# Editing a minibinder against a Rhizobium LysR family regulator

The target was a DNA-binding transcriptional regulator of the LysR family, from Rhizobium.

Target sequence: MADSSLKARRLGDLRAVVFGSPAYFATYGRPEHPDDLIRHQCVLRHAEGSGETWTFRIGGRRKAVRVHGRFGSDSAAATHAAVASGLGIGLTPLWQIRSLVDEGTVEVVLEDFEDSKIPIYAVWPSGKIPLAKTRLFVNELAARLKRERL

Starting binder: DENTYELYIFYGSSSELEDLEEGEEYDVDGLLDYLRENAVSSEELDEIIREYEEASDEERERLLEELIDATMRFLRENPDRPVAIRMRYRRKLR

Here is the predicted structure of the unmutated complex.
């Protein structure tokens, strides 16, 4: 084994959800199918460009949908705030917006079409490094993430 | 004899990373460069880790819980960047 090798652990998988504010949906309607997103403002997860691709499961197949919008940011917090303010529909890990969902500030839509899971990885050097403490920490972190995954 | 290393925690952003499994060895050049250049760290986490590594048997379980809580909070607060955690270990193979 090369001393520069990495070990990796998949800690868990976060549910990626499509979400919007009640005020946005009252004005522009709720999407009922991923193809409806072409007719909506979508909050993009990068500051450059006019669109991005979101992936859904439709009839057992993965389908890429091109979405567009007037606002985008490389900051997840900024995209969450934009969606909560009614600027459009977003895509993000549910656990990052759980409080907003619980208080009714945003609502999840298109749940039946979810395909994306956002994995969380830990990586660390392999080789001669004793890893017992790393394994303990990583195992406990993975266990905690599983308890919070919804 | 200082033995430290970086543990990186990050969200997968592509399907290639979906297949990472514990125990697999990976070609690390591009991934390490990305992680080193883009990771964020926390003075709070660094302090808790240091306390955890120095902890008595009585304190170790509490500090591990504190470390996990802080790590989850920091990870949630930094969804767009890898998180770097500086781990320490005692050498046993001298």

Nothing was tested in the laboratory; every structure and every effect on binding came from computation.

Step 1. With F10P, the binder was predicted to bind about as well as before. Its Phe10, in the first strand, had made a backbone hydrogen bond with target Tyr121 and packed against Tyr121 and Val123. Proline, which has no amide hydrogen, lost the bond but kept the packing, so that bond seemed dispensable on its own. The starting binder remained the working design.

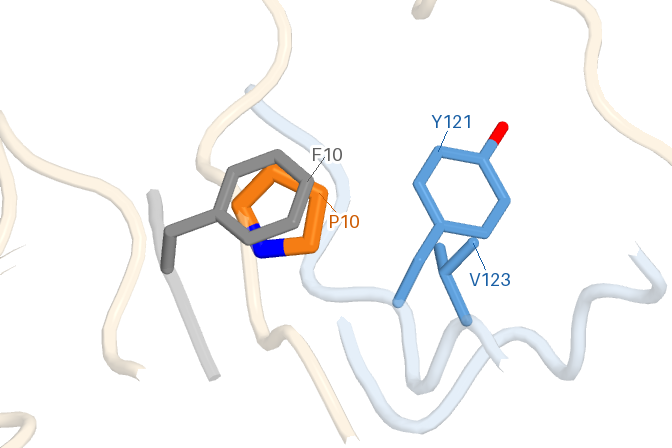
F10P beside target Tyr121 and Val123, with the old side chain gray, the new one orange and target residues blue. Here and below, any dashes link polar atoms that lie close in one sampled model; the text follows the consensus of the predictions, so the two can differ.

Step 2. For L93F, the prediction flagged no real change in affinity. Neither leucine nor phenylalanine at this loop position near the binder's end held a contact with the target, and the edit was set aside.

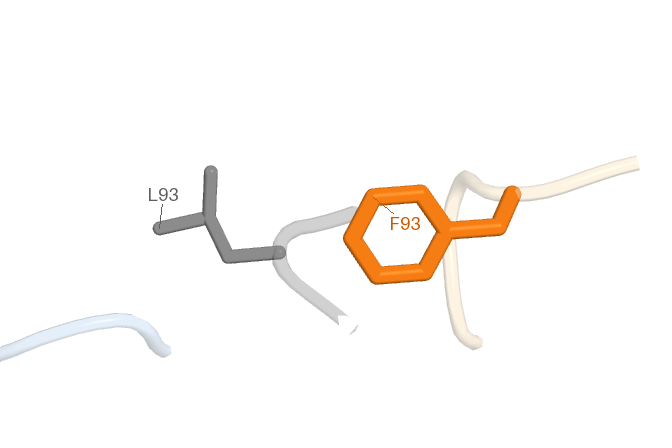
L93F, with no target residue near enough to draw.

Step 3. The E21D variant brought no predicted gain or loss and was not kept. The binder's loop residue Glu21 had only grazed target Ala8, so the shorter aspartate had little to give up.

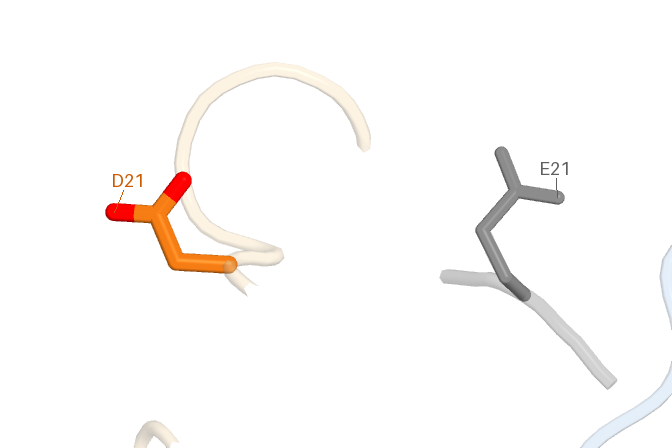
E21D, with no target residue within drawing range.

Step 4. When Y8P and F10P were applied together, predicted binding fell sharply, and the pair was rejected. Both binder positions lost their backbone bonds and packing with target Val123 and Tyr121, and the binder shifted. Since F10P alone had been tolerated, proline at position 8, by itself or with the other proline, probably disrupted the pairing of binder and target strands.

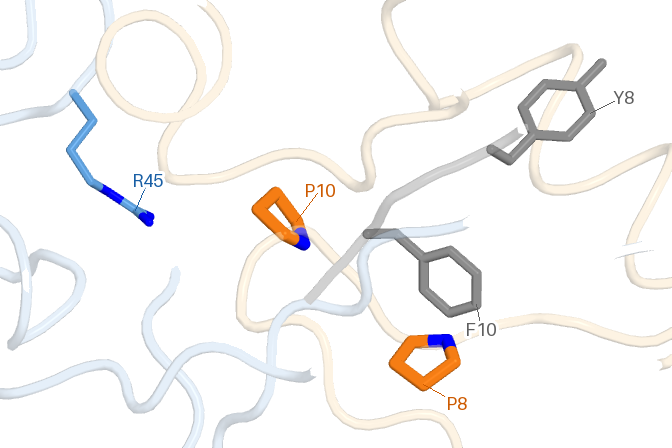
Y8P and F10P, with target Arg45.

Step 5. As for F10L with E22S, modelled binding ended up about the same, and neither was retained. The binder's Leu10 kept the backbone bond and packing with target Tyr121 but no longer reached Val123. Its Ser22, in a loop, gave up glutamate's salt bridge to target Arg9. Neither the aromatic ring nor that charge pair appeared essential.

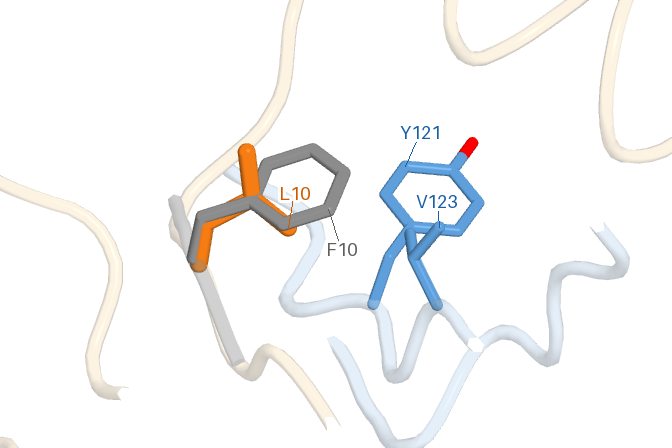
F10L with target Tyr121 and Val123.

Step 6. For L7M with Y8V, the model pointed to unchanged affinity, so the working design stood. In the binder's first strand, Leu7 had packed against target Trp124, Phe137 and Val138; methionine touched Ala122 and Val138 instead. Binder Val8 lost tyrosine's packing on target Val123 but preserved the backbone bond, suggesting that the main chain mattered more here than the ring.

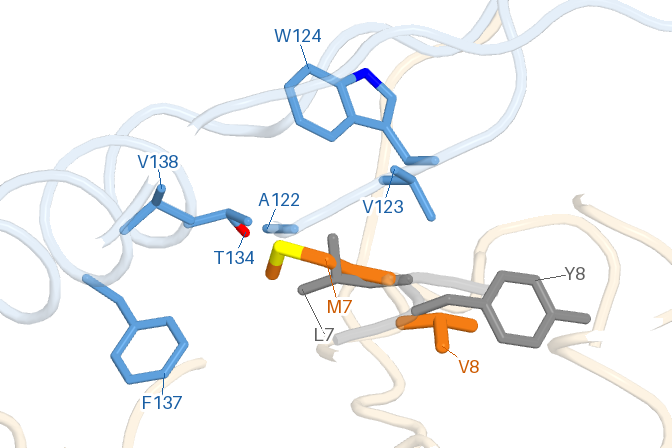
L7M and Y8V among target Ala122, Val123, Trp124, Phe137 and Val138.

Step 7. The variant carrying Y5N and L35A was predicted to bind no better and no worse, and was passed over. The binder's loop residue Tyr5 had lain against target Trp124, Pro125 and Ile129. Asparagine moved to Pro130 and Leu131, bonding to the latter's backbone and keeping a hydrogen bond to Thr134. In the binder's first helix, alanine removed only Leu35's faint touch on target Val123.

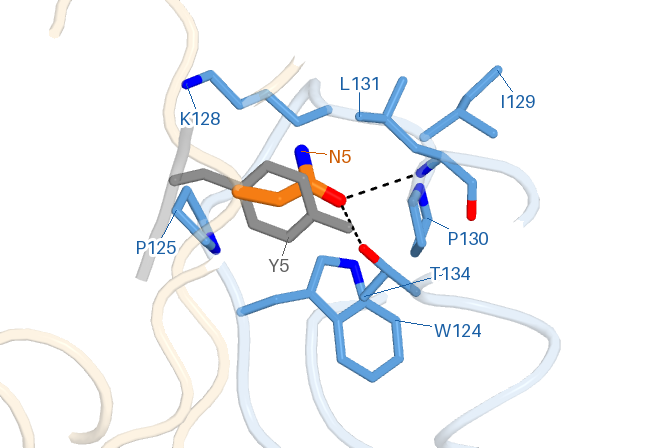
Y5N near target Trp124, Pro125, Ile129, Pro130, Leu131 and Thr134.

Step 8. When V28I and E53Q were applied, computed binding stayed flat, and neither was adopted. Isoleucine in the binder's loop scarcely reached target Leu6, which valine had packed against. Gln53, in the binder's second helix, kept glutamate's packing on target Lys133 and added a hydrogen bond involving the backbone. A negative charge beside that lysine seemed unnecessary.

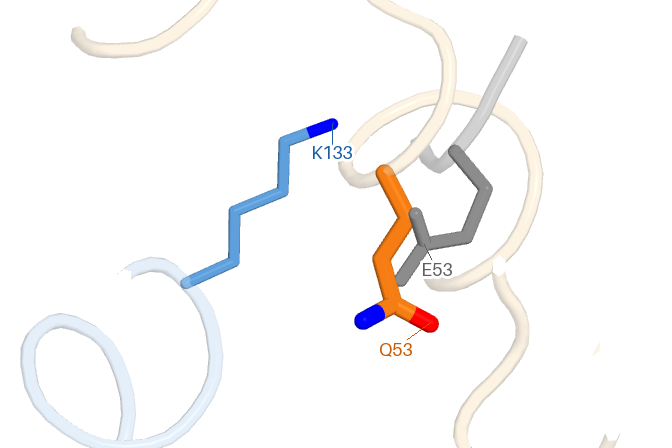
E53Q beside target Lys133.

Step 9. With D27E and P79A, the binder ended up with better predicted binding, and this became the working design. Asp27, in the binder's second strand, had made no lasting contact, whereas the longer glutamate hydrogen-bonded to target Ser5. In the loop after the binder's third helix, Pro79 had packed on target Ala76 and Gln96; alanine packed on Pro93 and Gln96. Next door, binder Asp80 gained a salt bridge to target Arg45, though binder Arg81 also came near that like charge. Extra reach or a more flexible loop might have helped, but neither edit was tried alone.

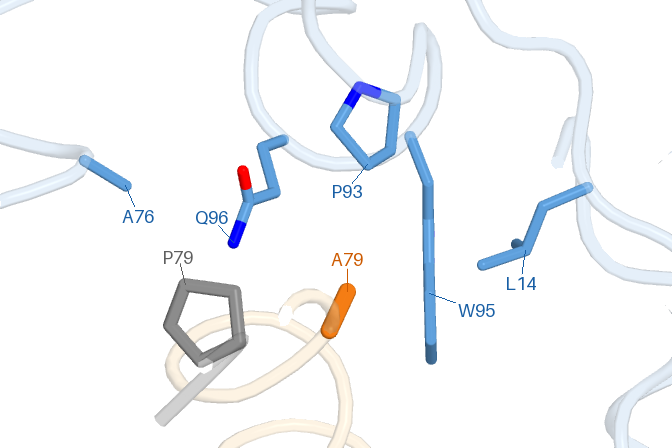
P79A with target Ala76, Pro93, Trp95 and Gln96.

Step 10. For E6D, the prediction flagged little effect on affinity, and glutamate stayed. Either acid at this binder loop position merely brushed target Val123, Trp124 and Pro125, so shortening it changed little.

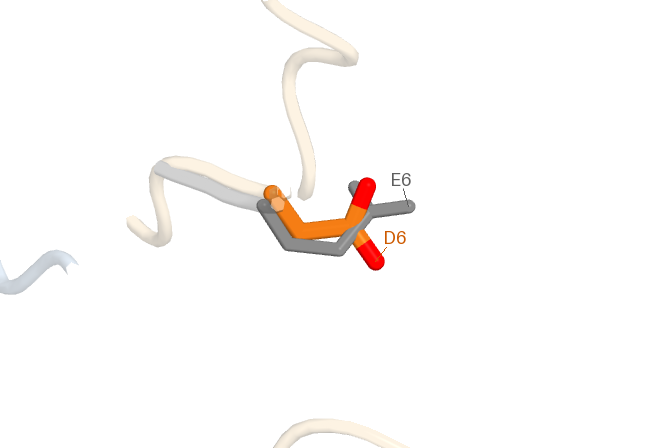
E6D, with no target residue close enough to show.

Step 11. The Y5R variant was predicted to bind better and became the working design. By then the binder's Tyr5 had been resting on target Trp124 and Lys128, yet arginine made no stable contact. Binder Glu6 gained packing on target Pro125, Leu7 on Phe137 and Tyr26 on Leu6, while binder Phe10 lost its side-chain packing. The neighbors may have settled more favorably, but the contacts gave no clear explanation.

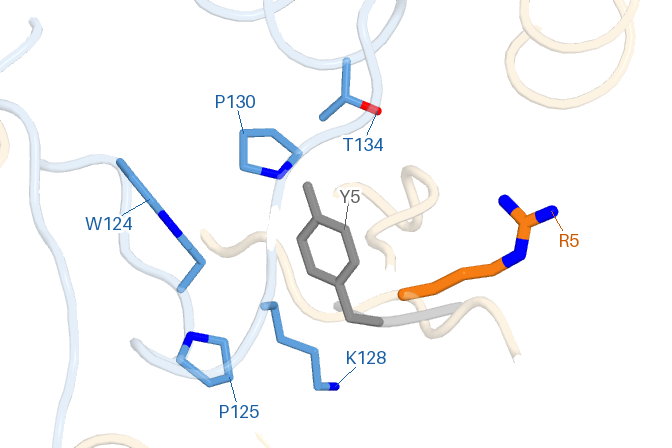
Y5R near target Trp124, Pro125, Lys128, Pro130 and Thr134.

Step 12. When E53R and R76Y were applied, predicted binding dropped steeply, and both were discarded. Binder Arg53 retained the backbone-mediated bond with target Lys133, although it put a positive side chain near that lysine. In the binder's third helix, Arg76 had packed on target Trp95 and Gln96 and hydrogen-bonded with Gln96; tyrosine left both for Arg45 and Pro93. Losing that anchor was a plausible cause, but the edits could not be separated.

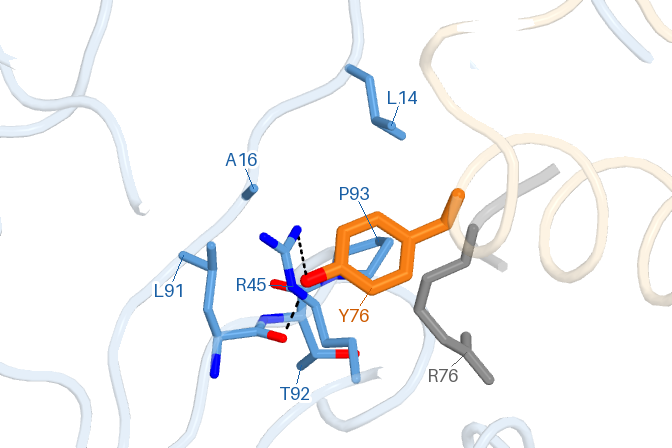
R76Y with target Leu14, Arg45, Leu91, Thr92 and Pro93.

Step 13. As for E6K with L32Q, the binder ended up weaker in the model, and the pair was dropped. In the working design, binder Glu6 had packed on target Pro125 and formed a salt bridge with Lys128; lysine reversed the charge and lost both. In the binder's first helix, Leu32 had packed on target Leu6 and Pro125. Glutamine kept Leu6 and bonded to the Ser4 backbone, but lost Pro125. Either the charge reversal or the added polarity could have been responsible.

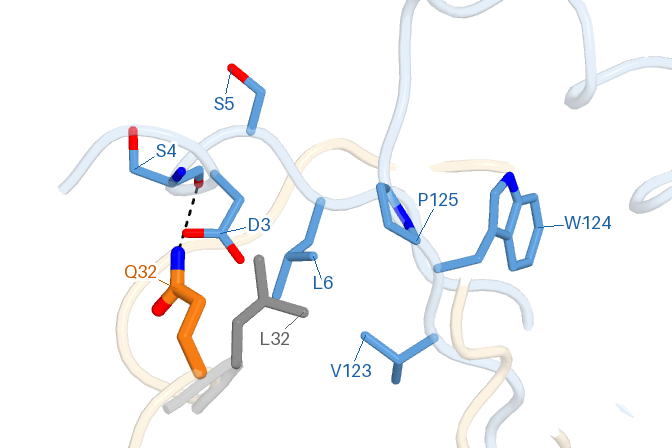
L32Q near target Ser4, Leu6 and Pro125.

Step 14. For Y8M with L35V, the prediction flagged a loss of affinity, and neither was kept. Binder Met8 packed on target Val123 but lacked the backbone bond. Binder Leu35 had by then been packing on Val123 too, and the shorter valine fell out of reach. The result fitted a role for strand pairing at position 8, without isolating it.

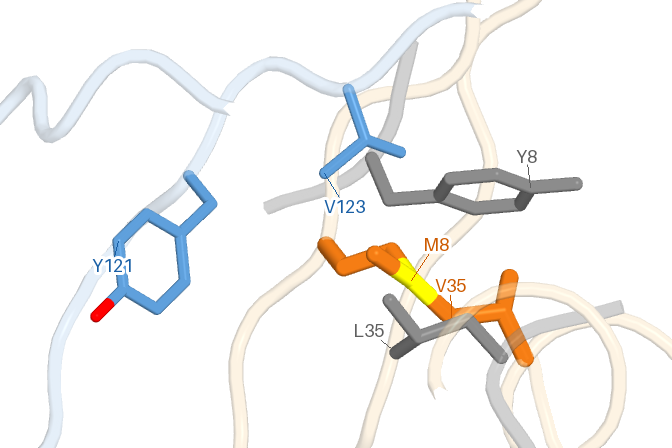
Y8M and L35V with target Tyr121 and Val123.

Step 15. The M72R variant was predicted to bind far worse and was rejected. From the binder's third helix, Met72 had packed among target Trp95, Leu141, Arg144, Leu145 and Glu148. Arginine kept Trp95 and formed a salt bridge with Glu148, but lost the rest, and the binder shifted. This lone edit suggested that a new charge pair could not replace a flexible, nonpolar side chain on this largely hydrophobic patch.

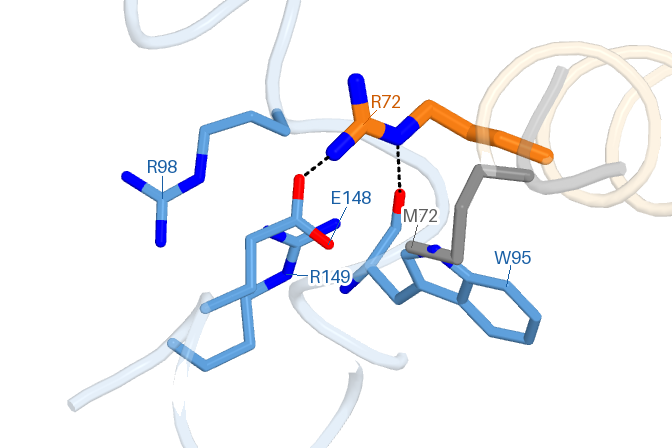
M72R with target Trp95, Arg98, Glu148 and Arg149.

Step 16. When L75H and R76I were applied to the same helix, computed binding went down a long way, and both were abandoned. The binder's Leu75 had spanned target Trp95 and Leu141, while the more polar histidine touched only Trp95. Binder Ile76 still packed on target Trp95 and Gln96 but lost the hydrogen bond with Gln96. Both replacements of Arg76 thus lost that bond in much poorer designs, though each came with another edit.

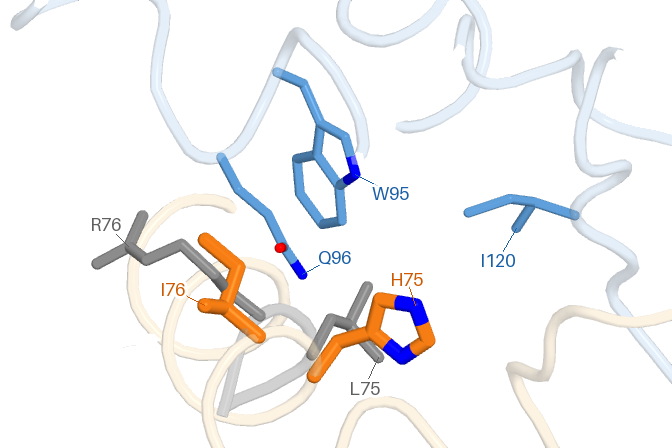
L75H and R76I with target Trp95, Gln96 and Ile120.

Step 17. With I68E and R90L, the binder ended up with weaker predicted binding, so the working design stood. Ile68, in its third helix, had packed against target Phe137, Glu140, Leu141 and Arg144. Glutamate lost all of this and sat near the like charge of Glu140. In the binder's fourth strand, leucine lost Arg90's backbone bond with target Ile129 and its packing on Leu131. The binder also shifted, and either edit could have contributed.

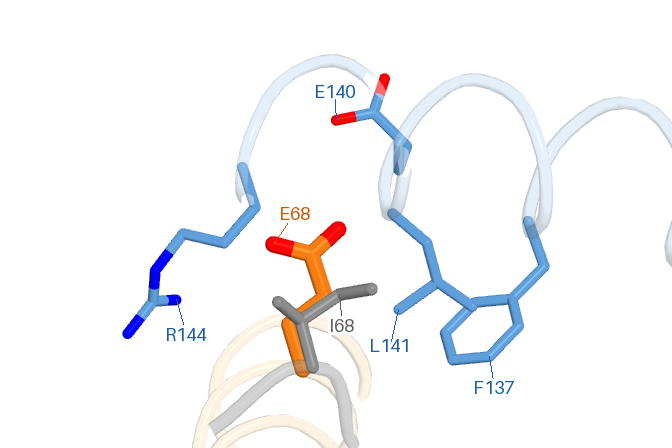
I68E among target Phe137, Glu140, Leu141 and Arg144.

Step 18. For Y11Q with T71I, the model indicated about the same affinity, and neither was carried forward. Gln11, in the binder's first strand, kept tyrosine's packing on target Leu14 and Ile120. Ile71, in its third helix, kept threonine's packing on target Phe137 and Leu141. The salt bridge between binder Glu22 and target Arg9 vanished here, as in several weaker variants, so its loss was unlikely to explain their decline.

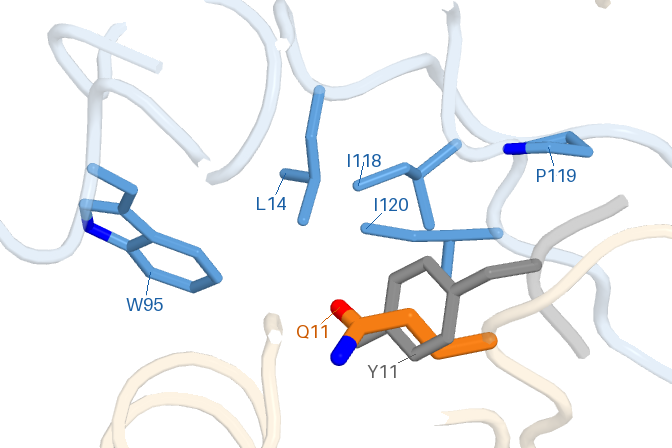
Y11Q with target Leu14, Trp95, Ile118, Pro119 and Ile120.

The best design was the one from step 11, carrying Y5R, D27E and P79A. It was predicted to bind far better than the starting binder, with a confidently modelled interface.

Final binder: DENTRELYIFYGSSSELEDLEEGEEYEVDGLLDYLRENAVSSEELDEIIREYEEASDEERERLLEELIDATMRFLRENADRPVAIRMRYRRKLR

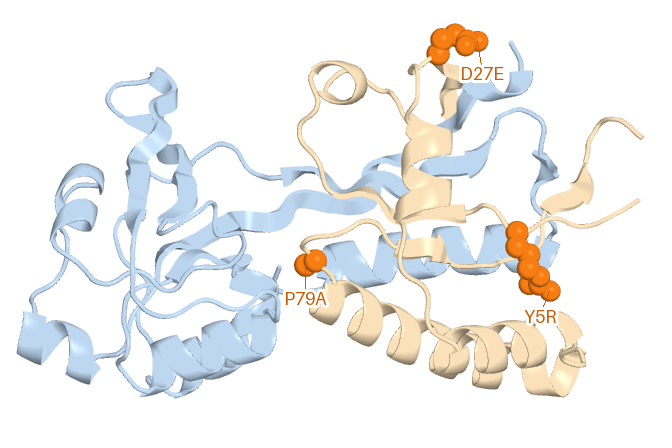
The final complex, with the target pale blue, the binder pale orange and the side chains changed from the start as orange spheres.

The predictions favored a binder whose third helix laid nonpolar side chains against target Trp95, Phe137, Leu141 and Leu145. The evidence was clearest for binder Met72, with support from paired edits for Ile68 and Leu75; position 71 accepted threonine or isoleucine. Arginine at binder position 76, bonded with target Gln96, also appeared worth keeping.

They likewise favored backbone pairing of binder positions 8, 10 and 12 with target Val123, Tyr121 and Pro119, where side chains had some freedom. Around this core, the best design paired binder Glu6 with target Lys128, Glu27 with Ser5 and Arg90 with the Ile129 backbone, and packed binder Leu32 and Leu35 against target Pro125 and Val123. Arginine was preferred over tyrosine at binder position 5, for unclear reasons, and alanine at 79 was favored together with Glu27. The changes to avoid, on these predictions, were charged or polar replacements for the helix's hydrophobic anchors, like charges brought together near target Glu140 or Lys128, and prolines at both binder positions 8 and 10.